Q: What surface of the target does the binder cover?

A: The target is vitellogenin-1 (vit-1) from Caenorhabditis elegans. The modelled site spans several strands and neighbouring loops, where hydrophobic side chains lie among lysines and acidic residues. Structures and binding effects alike are computed, with no experimental measurement behind them.

Q: The target sequence is: SVCKVQKNQIRTFDDVLYNTPLTTCYSLIAKDCSEEPTFAVLSKKTEKNSEEMIIKVIRGEQEIVAQLQNEEIRVKVDGKKILSEDYSAHQIERLGESDIVIELPEGEVRFDGYTIKTQLPSYSRKNQLCGLCGNNDDESTNEFYTSDNTETKDIEEFHRSYLLKNEECE

The starting antibody Fv is: VH: EVQLVQSGAEVKKPGSSVKVSCKASGGTFSNYAISWVRQAPGQGLEWMGVIIPIFGTANYAQKFQGRVTITADESTSTAYMELSSLRSEDTAVYYCARGKYRGSYFDYWGQGTLVTVSS VL: NFMLTQPHSVSESPGKTVTISCTRSSGSIASYYVQWYQQRPGSAPTTVIYEDNQRPSGVPDRFSGSIDSSSNSASLTISGLKTEDEADYYCQSYDSSTHFVVFGGGTKLTVL

Modelled complex:
């Protein structure tokens, strides 16, 4: 299953397409919401009118932040900039000058500054997913579930429940 | 109605640890920030740290780094604060407080938990 | 790190207006939201102003907040002062580098 975020749209793990105008505040894209969470993927825009994003991946105790700068992906792990020759030590793979893959416990995140693709195995239903990418239950007609697991038909309510506002953004 | 209910008062000896709980009811827990704030007798409010349960990560005030551990259990909607190596100056009322995100204002406060550290 | 300085105490008569100041020692007061909390004796704090000048539901409109960039301070103003307003008041803002919360030292308001 793949969730794709680009151009203010999300195609969920369950192949549901909807508009989600991301902001300069982080939004929760996908998270392991099991009793023992193993990862989270978040994203924000670099600027209000940009399609360029910053991605944050929380993997265990590590925080990985990546963004495109000067046509090259720049990666920080726990706030420290790392160079491409050190990516493999952090389970990150460079696919091109502006394209990386960040390994997850049971999947991967691919990012190029403009598109986020979160790929999980088809059996990852055991991981109990939450976030804007949905729950990966193989139902394309699912109604949206907010962060408190409440069904909603209001896409703005769904989106707001995963938005992490603070005083430094939007 | 959202409520934050904290565990009861504790009396501790110097050098020991205390773990205070904060259970949320009547609202969502996982995507909110839970902060811990203490107030020594006759003193002002002092922020200790924060956790966002959905991320499982905590941030601590520099003063408490190394002595405080903040955790959360999403399944029970409960946050915990553990303060180790207690001293008499740690005698205070400890509050939990909820915000919508890490840097937000606190929209709900727990009732407070008195921790007394005496020999 | 920075400090938020408040007067230790203020007093005023019922029906009058009181203003409590909150001065930021470094960095701009205008760069981060300021909150105001009221704490009555023996009780947990409650929010009376958030995001500089917003009132939560249930807080009377006689409570107002403002920011003065020239003095690098925030103010809580309580008009039509009532005896029930007697409490400690704390301002709160943020550290720019870490999202750390900082409280002012607190102001005891006495209504005579």
């Amino acid at each position: 299953s793949v969730c794709k975020v680009q151009k203010n749209q999300i195609r969920t793990f369950d192949d549901v397409l909807y508009n989600t105008p991301l902001t300069t505040c982080y939004s929760l894209i996908a998270k392991d919401c099991s009793e023992e969470p193993t990862f989270a993927v978040l994203s924000k825009k670099t600027e209000k009118n940009s399609e360029e994003m910053i991605i944050k991946v929380i993997r265990g105790e590590q925080e990985i932040v990546a963004q495109l700068q000067n046509e090259e992906i720049r990666v920080k792990v726990d706030g420290k900039k790392i160079l491409s020759e050190d990516y493999s030590a952090h389970q990150i793979e460079r696919l091109g000058e502006s394209d990386i893959v960040i390994e997850l416990p049971e999947g991967e995140v691919r990012f190029d500054g403009y598109t986020i693709k979160t790929q999980l195995p088809s059996y990852s239903r055991k991981n109990q997913l939450c976030g804007l990418c949905g729950n990966n239950d193989d139902e394309s007609t699912n109604e949206f579930y907010t962060s408190d697991n409440t069904e909603t038909k209001d896409i703005e309510e769904f989106h707001r429940s995963y938005l992490l506002k603070n005083e430094e953004c939007e | 109605e959202v409520q934050l209910v904290q565990s009861g008062a504790e009396v501790k000896k110097p050098g020991s640890s205390v773990k205070v709980s904060c259970k949320a009811s009547g609202g969502t827990f996982s995507n909110y920030a839970i902060s811990w704030v203490r107030q020594a007798p006759g003193q002002g409010l002092e922020w200790m740290g924060v956790i966002i349960p959905i991320f499982g990560t905590a941030n601590y005030a520099q003063k408490f780094q190394g002595r405080v551990t903040i955790t959360a259990d999403e399944s029970t909607s409960t946050a915990y604060m553990e303060l180790s190596s207690l001293r008499s100056e740690d005698t205070a009322v400890y509050y939990c407080a909820r915000g919508k995100y890490r840097g937000s204002y606190f929209d709900y406060w727990g009732q407070g938990t008195l921790v007394t550290v005496s020999s | 790190n920075f400090m938020l300085t408040q007067p230790h105490s203020v007093s005023e008569s019922p029906g009058k207006t009181v203003t409590i100041s909150c001065t930021r020692s470094s960095g701009s007061i205008a760069s981060y939201y300021v909150q105001w909390y009221q704490q009555r004796p023996g009780s947990a704090p409650t929010t009376v102003i958030y995001e500089d000048n917003q009132r939560p539901s249930g807080v009377p409109d006689r409570f107002s907040g403002s920011i003065d960039s020239s003095s690098n301070s925030a103010s809580l103003t309580i008009s039509g002062l009532k005896t029930e307003d007697e409490a400690d008041y704390y301002c709160q803002s943020y550290d720019s580098s870490t999202h750390f919360v900082v409280f002012g030292g607190g102001t005891k308001l006495t209504v005579l």

HC and LC mark its heavy and light chains, each numbered sequentially. What does HC A58P + LC F100W do?

A: The variant is just as poor by the score as the start. Neither has a dependable placement on the target, so there are no contacts by which to judge the proline in CDR-H2 or the larger aromatic ring in CDR-L3. The start remains the best design so far.

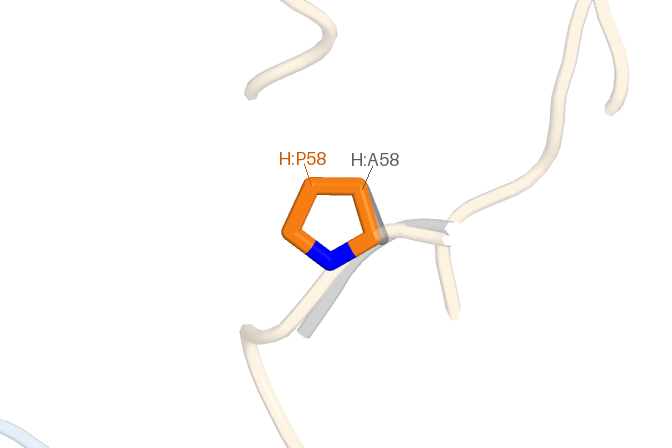
HC A58P is shown with the old side chain gray and the new one orange; target residues, blue in close-ups, are too distant to appear here. Only one of the repeated predictions is pictured each time, with dashes for its possible hydrogen bonds; the description keeps to bonds found in a majority of the models.

Q: What about LC T98N + LC F100W?

A: Predicted binding is again unchanged. Exchanging one polar side chain for another and enlarging the nearby ring, both in CDR-L3, leaves the antibody's position uncertain. Neither mutation is kept.

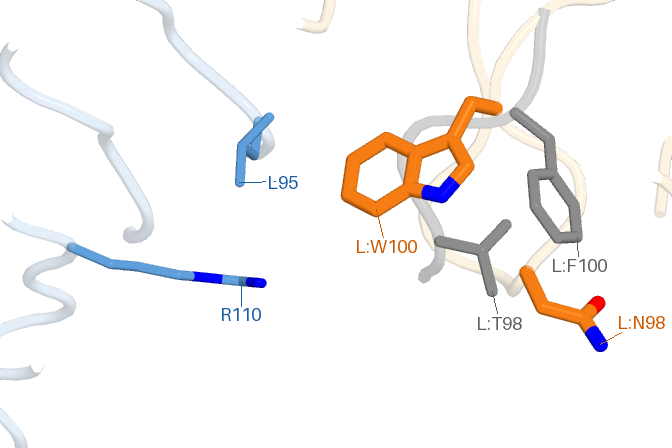
LC T98N + LC F100W is shown with target L95 and R110.

Q: And LC Y32N alone?

A: It is predicted to boost binding greatly. The antibody now takes a defined position, with LC N32 in CDR-L1 just grazing target K80. So faint a contact does not explain the gain. One inference is that the bulky tyrosine hinders this arrangement, while the smaller asparagine leaves room. This becomes the best design so far.

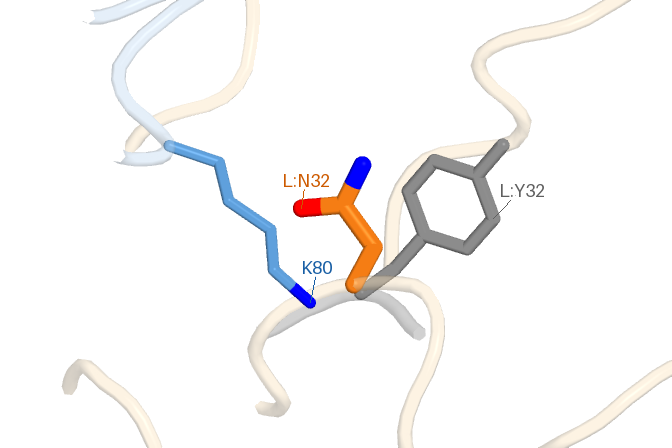
LC Y32N is shown with target K80.

Q: From there, what happens with LC N32Y + LC S97R + LC F100W?

A: Predicted binding is far weaker, and the variant is dropped. LC S97 and LC F100 have no lasting target contact beforehand, and afterwards the whole placement is unreliable. The restored tyrosine is the natural suspect, although the CDR-L3 mutations may contribute.

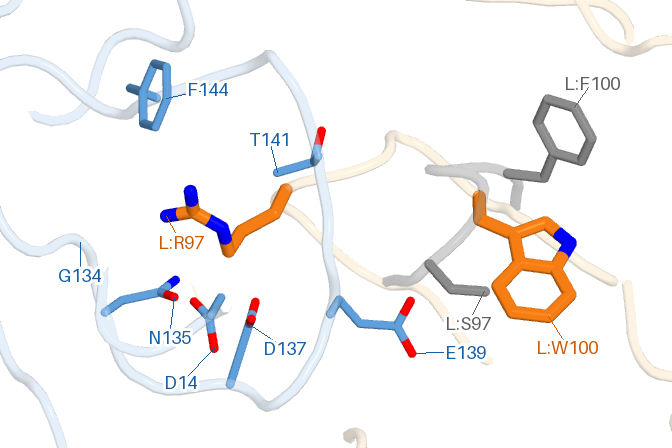
LC S97R + LC F100W is shown with target residues including D14, D137 and E139.

Q: How does HC V50G + LC N32Y + LC F100W fare?

A: It is predicted to destabilize the complex severely. HC V50 in CDR-H2 does not steadily touch the target, though glycine there could remove support within the antibody. With tyrosine also back at LC position 32, no clear binding arrangement emerges. The LC Y32N design stays in place.

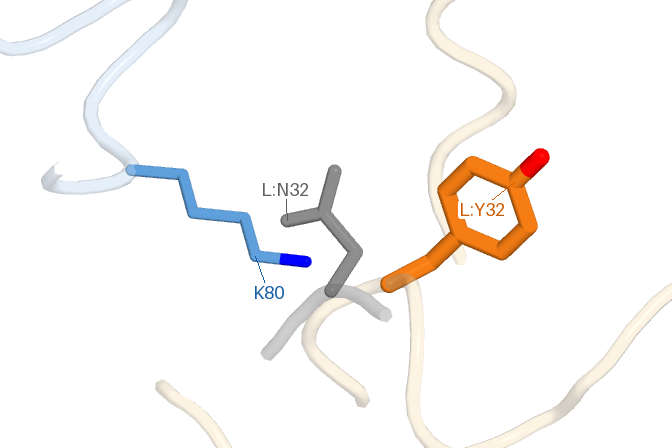
LC N32Y is shown with target K80.

Q: What about LC N32Y + LC H99R + LC F100W?

A: This variant is far inferior by the score and is set aside. Beforehand, LC H99 in CDR-L3 rests against target E61 and hydrogen-bonds to its backbone. Arginine might seem a good partner for glutamate, but the new model is too uncertain to show such a pairing, and the accompanying mutations prevent a separate verdict on it.

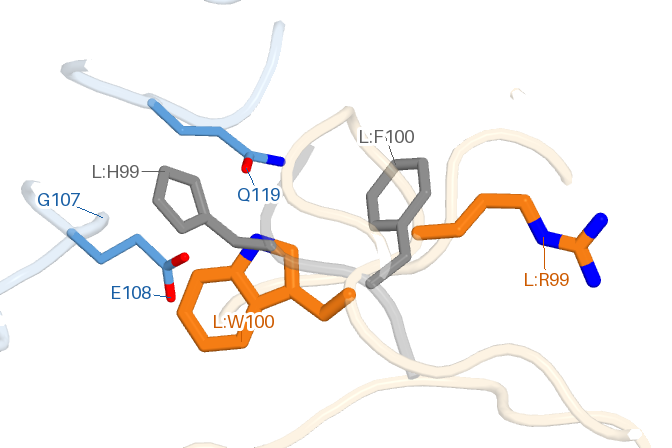
LC H99R + LC F100W is shown with target G107, E108 and Q119.

Q: What does HC G99S + LC F100W do?

A: It is expected to enhance affinity. Neither position holds a steady target contact, before or after. The gains appear elsewhere: the backbones of HC E1 and HC T28 hydrogen-bond to target E167 and N166 respectively, and HC V2 lies against target E168. Replacing a flexible glycine at the base of CDR-H3 may steady the loop, but the two mutations cannot be credited separately. Both join LC N32 in the best design so far.

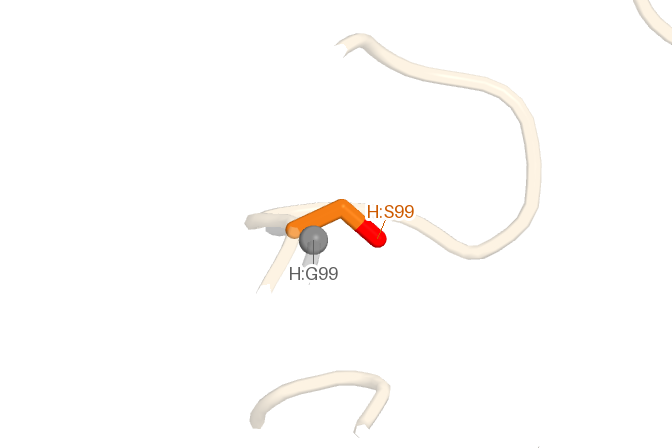
HC G99S is shown, with no target residue near enough to draw.

Q: And HC S99G + HC Y101F + LC N32Y?

A: The combination is predicted to diminish binding sharply and is not kept. HC Y101 in CDR-H3 sits against target E63, V65, K76 and G79 before the change. Phenylalanine keeps the ring and loses the hydroxyl, but the variant cannot be placed reliably, and the two reversions obscure whether that hydroxyl matters.

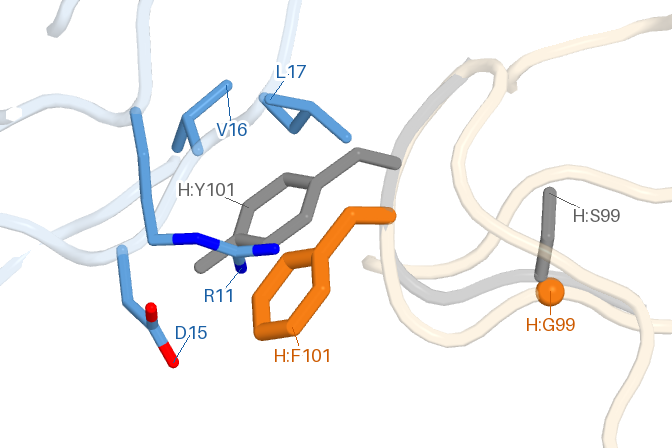
HC Y101F + HC S99G is shown with target R11, D15, V16 and L17.

Q: What comes of HC T28P + HC N31D?

A: Predicted binding is about the same. In CDR-H1, HC D31 keeps the asparagine's contacts with target Y26 and L164 and its backbone hydrogen bond to target K56, and its negative charge adds a salt bridge to that lysine. HC P28 leans on target N166 and E168, giving up the threonine's packing against L164 and K165 and its backbone bonds to K165 and N166. Proline has no backbone NH to donate.

Elsewhere, HC G27, T57 and R102 gain hydrogen bonds, while HC E1, V2 and G26 lose contacts. The gains and losses plausibly cancel, and the pair is not adopted.

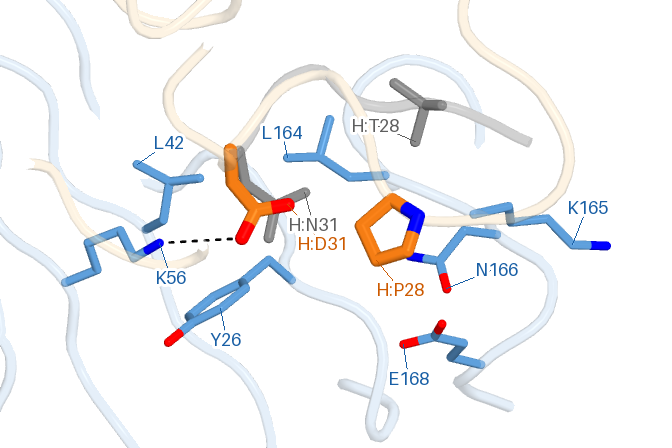
HC T28P + HC N31D is shown with target residues including Y26, K56, L164 and N166.

Q: How about HC V50I + HC S99G + LC N32Y?

A: It is expected to reduce affinity greatly, so nothing carries forward. Isoleucine adds bulk at a position with no persistent target contact. Its own effect cannot be read, because the defined placement disappears, as in the other variants that restore LC Y32.

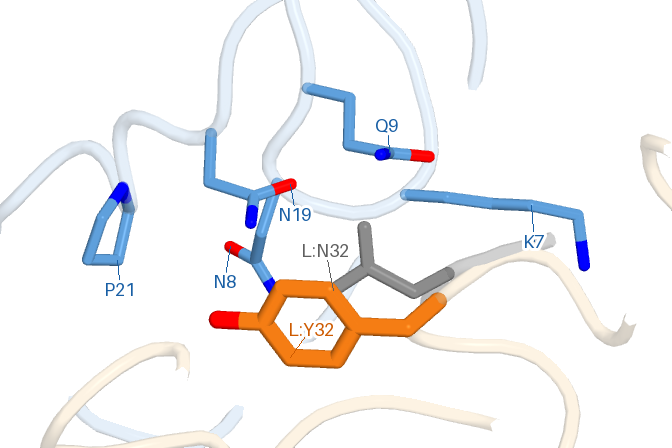
LC N32Y is shown with target K7, N8, Q9, N19 and P21.

Q: And HC S99G + LC S31D + LC N32Y?

A: Predicted binding is much weaker, and the variant is discarded. Beforehand, the backbone of LC S31 in CDR-L1 hydrogen-bonds to target K80. Aspartate could in principle pair with that lysine, but no trustworthy interface remains to support the idea.

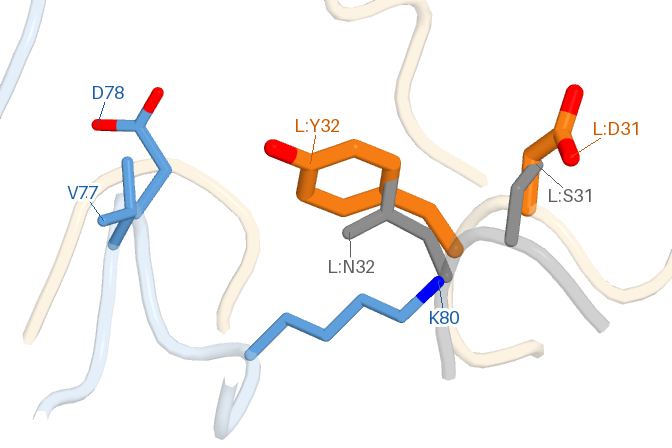
LC S31D + LC N32Y is shown with target V77, D78 and K80.

Q: What about just HC S99G + LC S31D?

A: That is also far inferior by the score and is rejected. With LC N32 retained, the antibody still has a defined position, but LC D31 only brushes target K80 and the backbone hydrogen bond is gone. HC V2 also loses contact with target E168, and HC R102 with target D78. The aspartate may be unwelcome near that acidic residue, or the glycine may loosen CDR-H3; this variant does not separate the two.

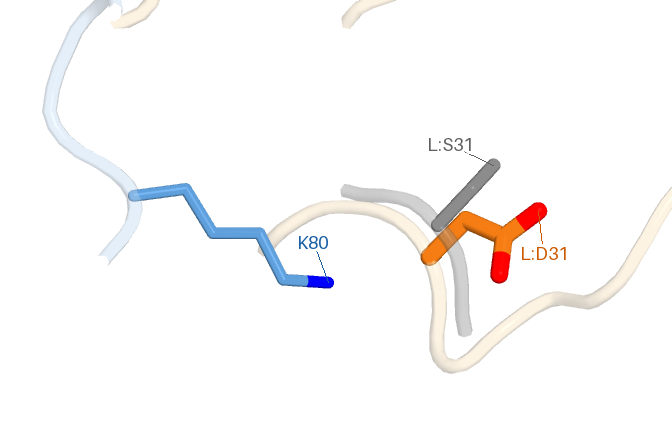
LC S31D is shown with target K80.

Q: What does HC T28P + HC N31D + HC S99A + LC W100V do?

A: It is predicted to stabilize the complex slightly, and all four mutations are kept. HC D31 again adds the salt bridge to target K56, and HC P28 again trades the threonine's contacts for packing against target N166 and E168. The HC G27 backbone bonds to target E167 and HC R102 settles against target E63, while HC E1, V2 and G26 lose contacts.

Because the CDR-H1 pair alone is about neutral, the small benefit seems to involve HC A99, LC V100 or their combination with that pair. Neither position steadily touches the target before or after, so any effect is probably indirect.

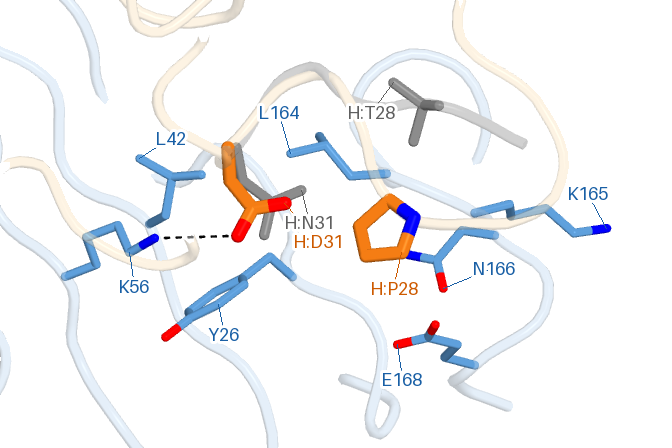
HC T28P + HC N31D is shown with target residues including Y26, K56, N166 and E168.

Q: And HC K100N?

A: This single mutation is predicted to diminish binding greatly and is not kept. HC K100 in CDR-H3 only skims target K56 and E63, yet with asparagine the antibody has no reliable placement. Those light contacts do not account for the loss. The lysine's positive charge may suit the nearby acidic residues, or its long side chain may help shape the loop.

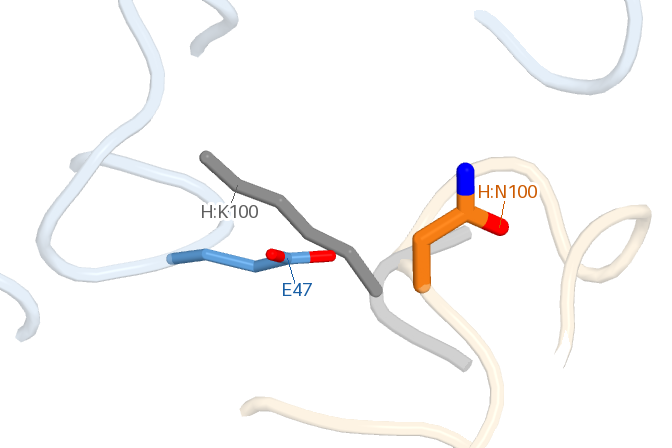
HC K100N is shown with target E47.

Q: Which design is best overall?

A: It carries HC T28P + HC N31D + HC G99A + LC Y32N + LC F100V relative to the start. Its predicted binding is far stronger, and its interface is modelled with confidence.

Its sequence is: VH: EVQLVQSGAEVKKPGSSVKVSCKASGGPFSDYAISWVRQAPGQGLEWMGVIIPIFGTANYAQKFQGRVTITADESTSTAYMELSSLRSEDTAVYYCARAKYRGSYFDYWGQGTLVTVSS VL: NFMLTQPHSVSESPGKTVTISCTRSSGSIASNYVQWYQQRPGSAPTTVIYEDNQRPSGVPDRFSGSIDSSSNSASLTISGLKTEDEADYYCQSYDSSTHVVVFGGGTKLTVL

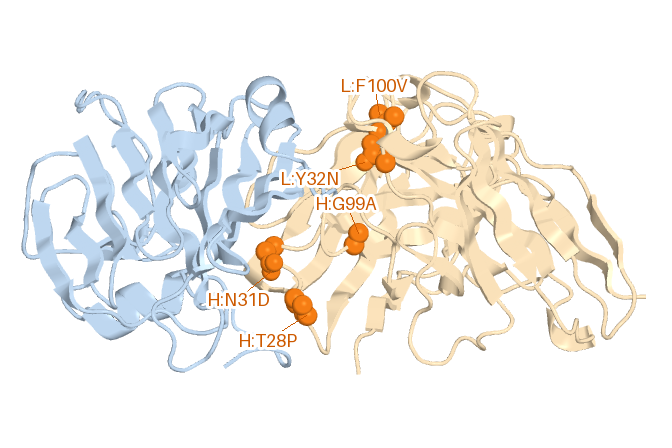
The whole complex is shown with the target pale blue, the binder pale orange and the side chains that differ from the start as orange spheres.

Q: What does this target want from a binder?

A: The predictions favor hydrophobic side chains in CDR-H2: HC I52 against target I58, HC I54 against target L28 and L42, and HC F55 against target P37, T38, F39 and I58. In CDR-H1, acidic HC D31 complements target K56, and HC P28 fits against target N166 and E168, although that pair alone brings no clear gain.

The charged part of the site is met by aromatic and hydrogen-bonding residues. HC Y101 lies across target E63, V65, K76 and G79, and basic HC R102 contacts target E61, E63 and D78. HC N59 and LC H99 meet target E61, LC Y94 and the HC G103 backbone bond to target D78, and LC Y33 and the LC A30 backbone hold target K80.

Positions with little direct contact matter too. The predictions favor small, polar asparagine over tyrosine at LC position 32 and lysine over asparagine at HC position 100. Less certainly, they favor alanine or serine at HC position 99, and they argue against combining glycine there with aspartate at LC position 31.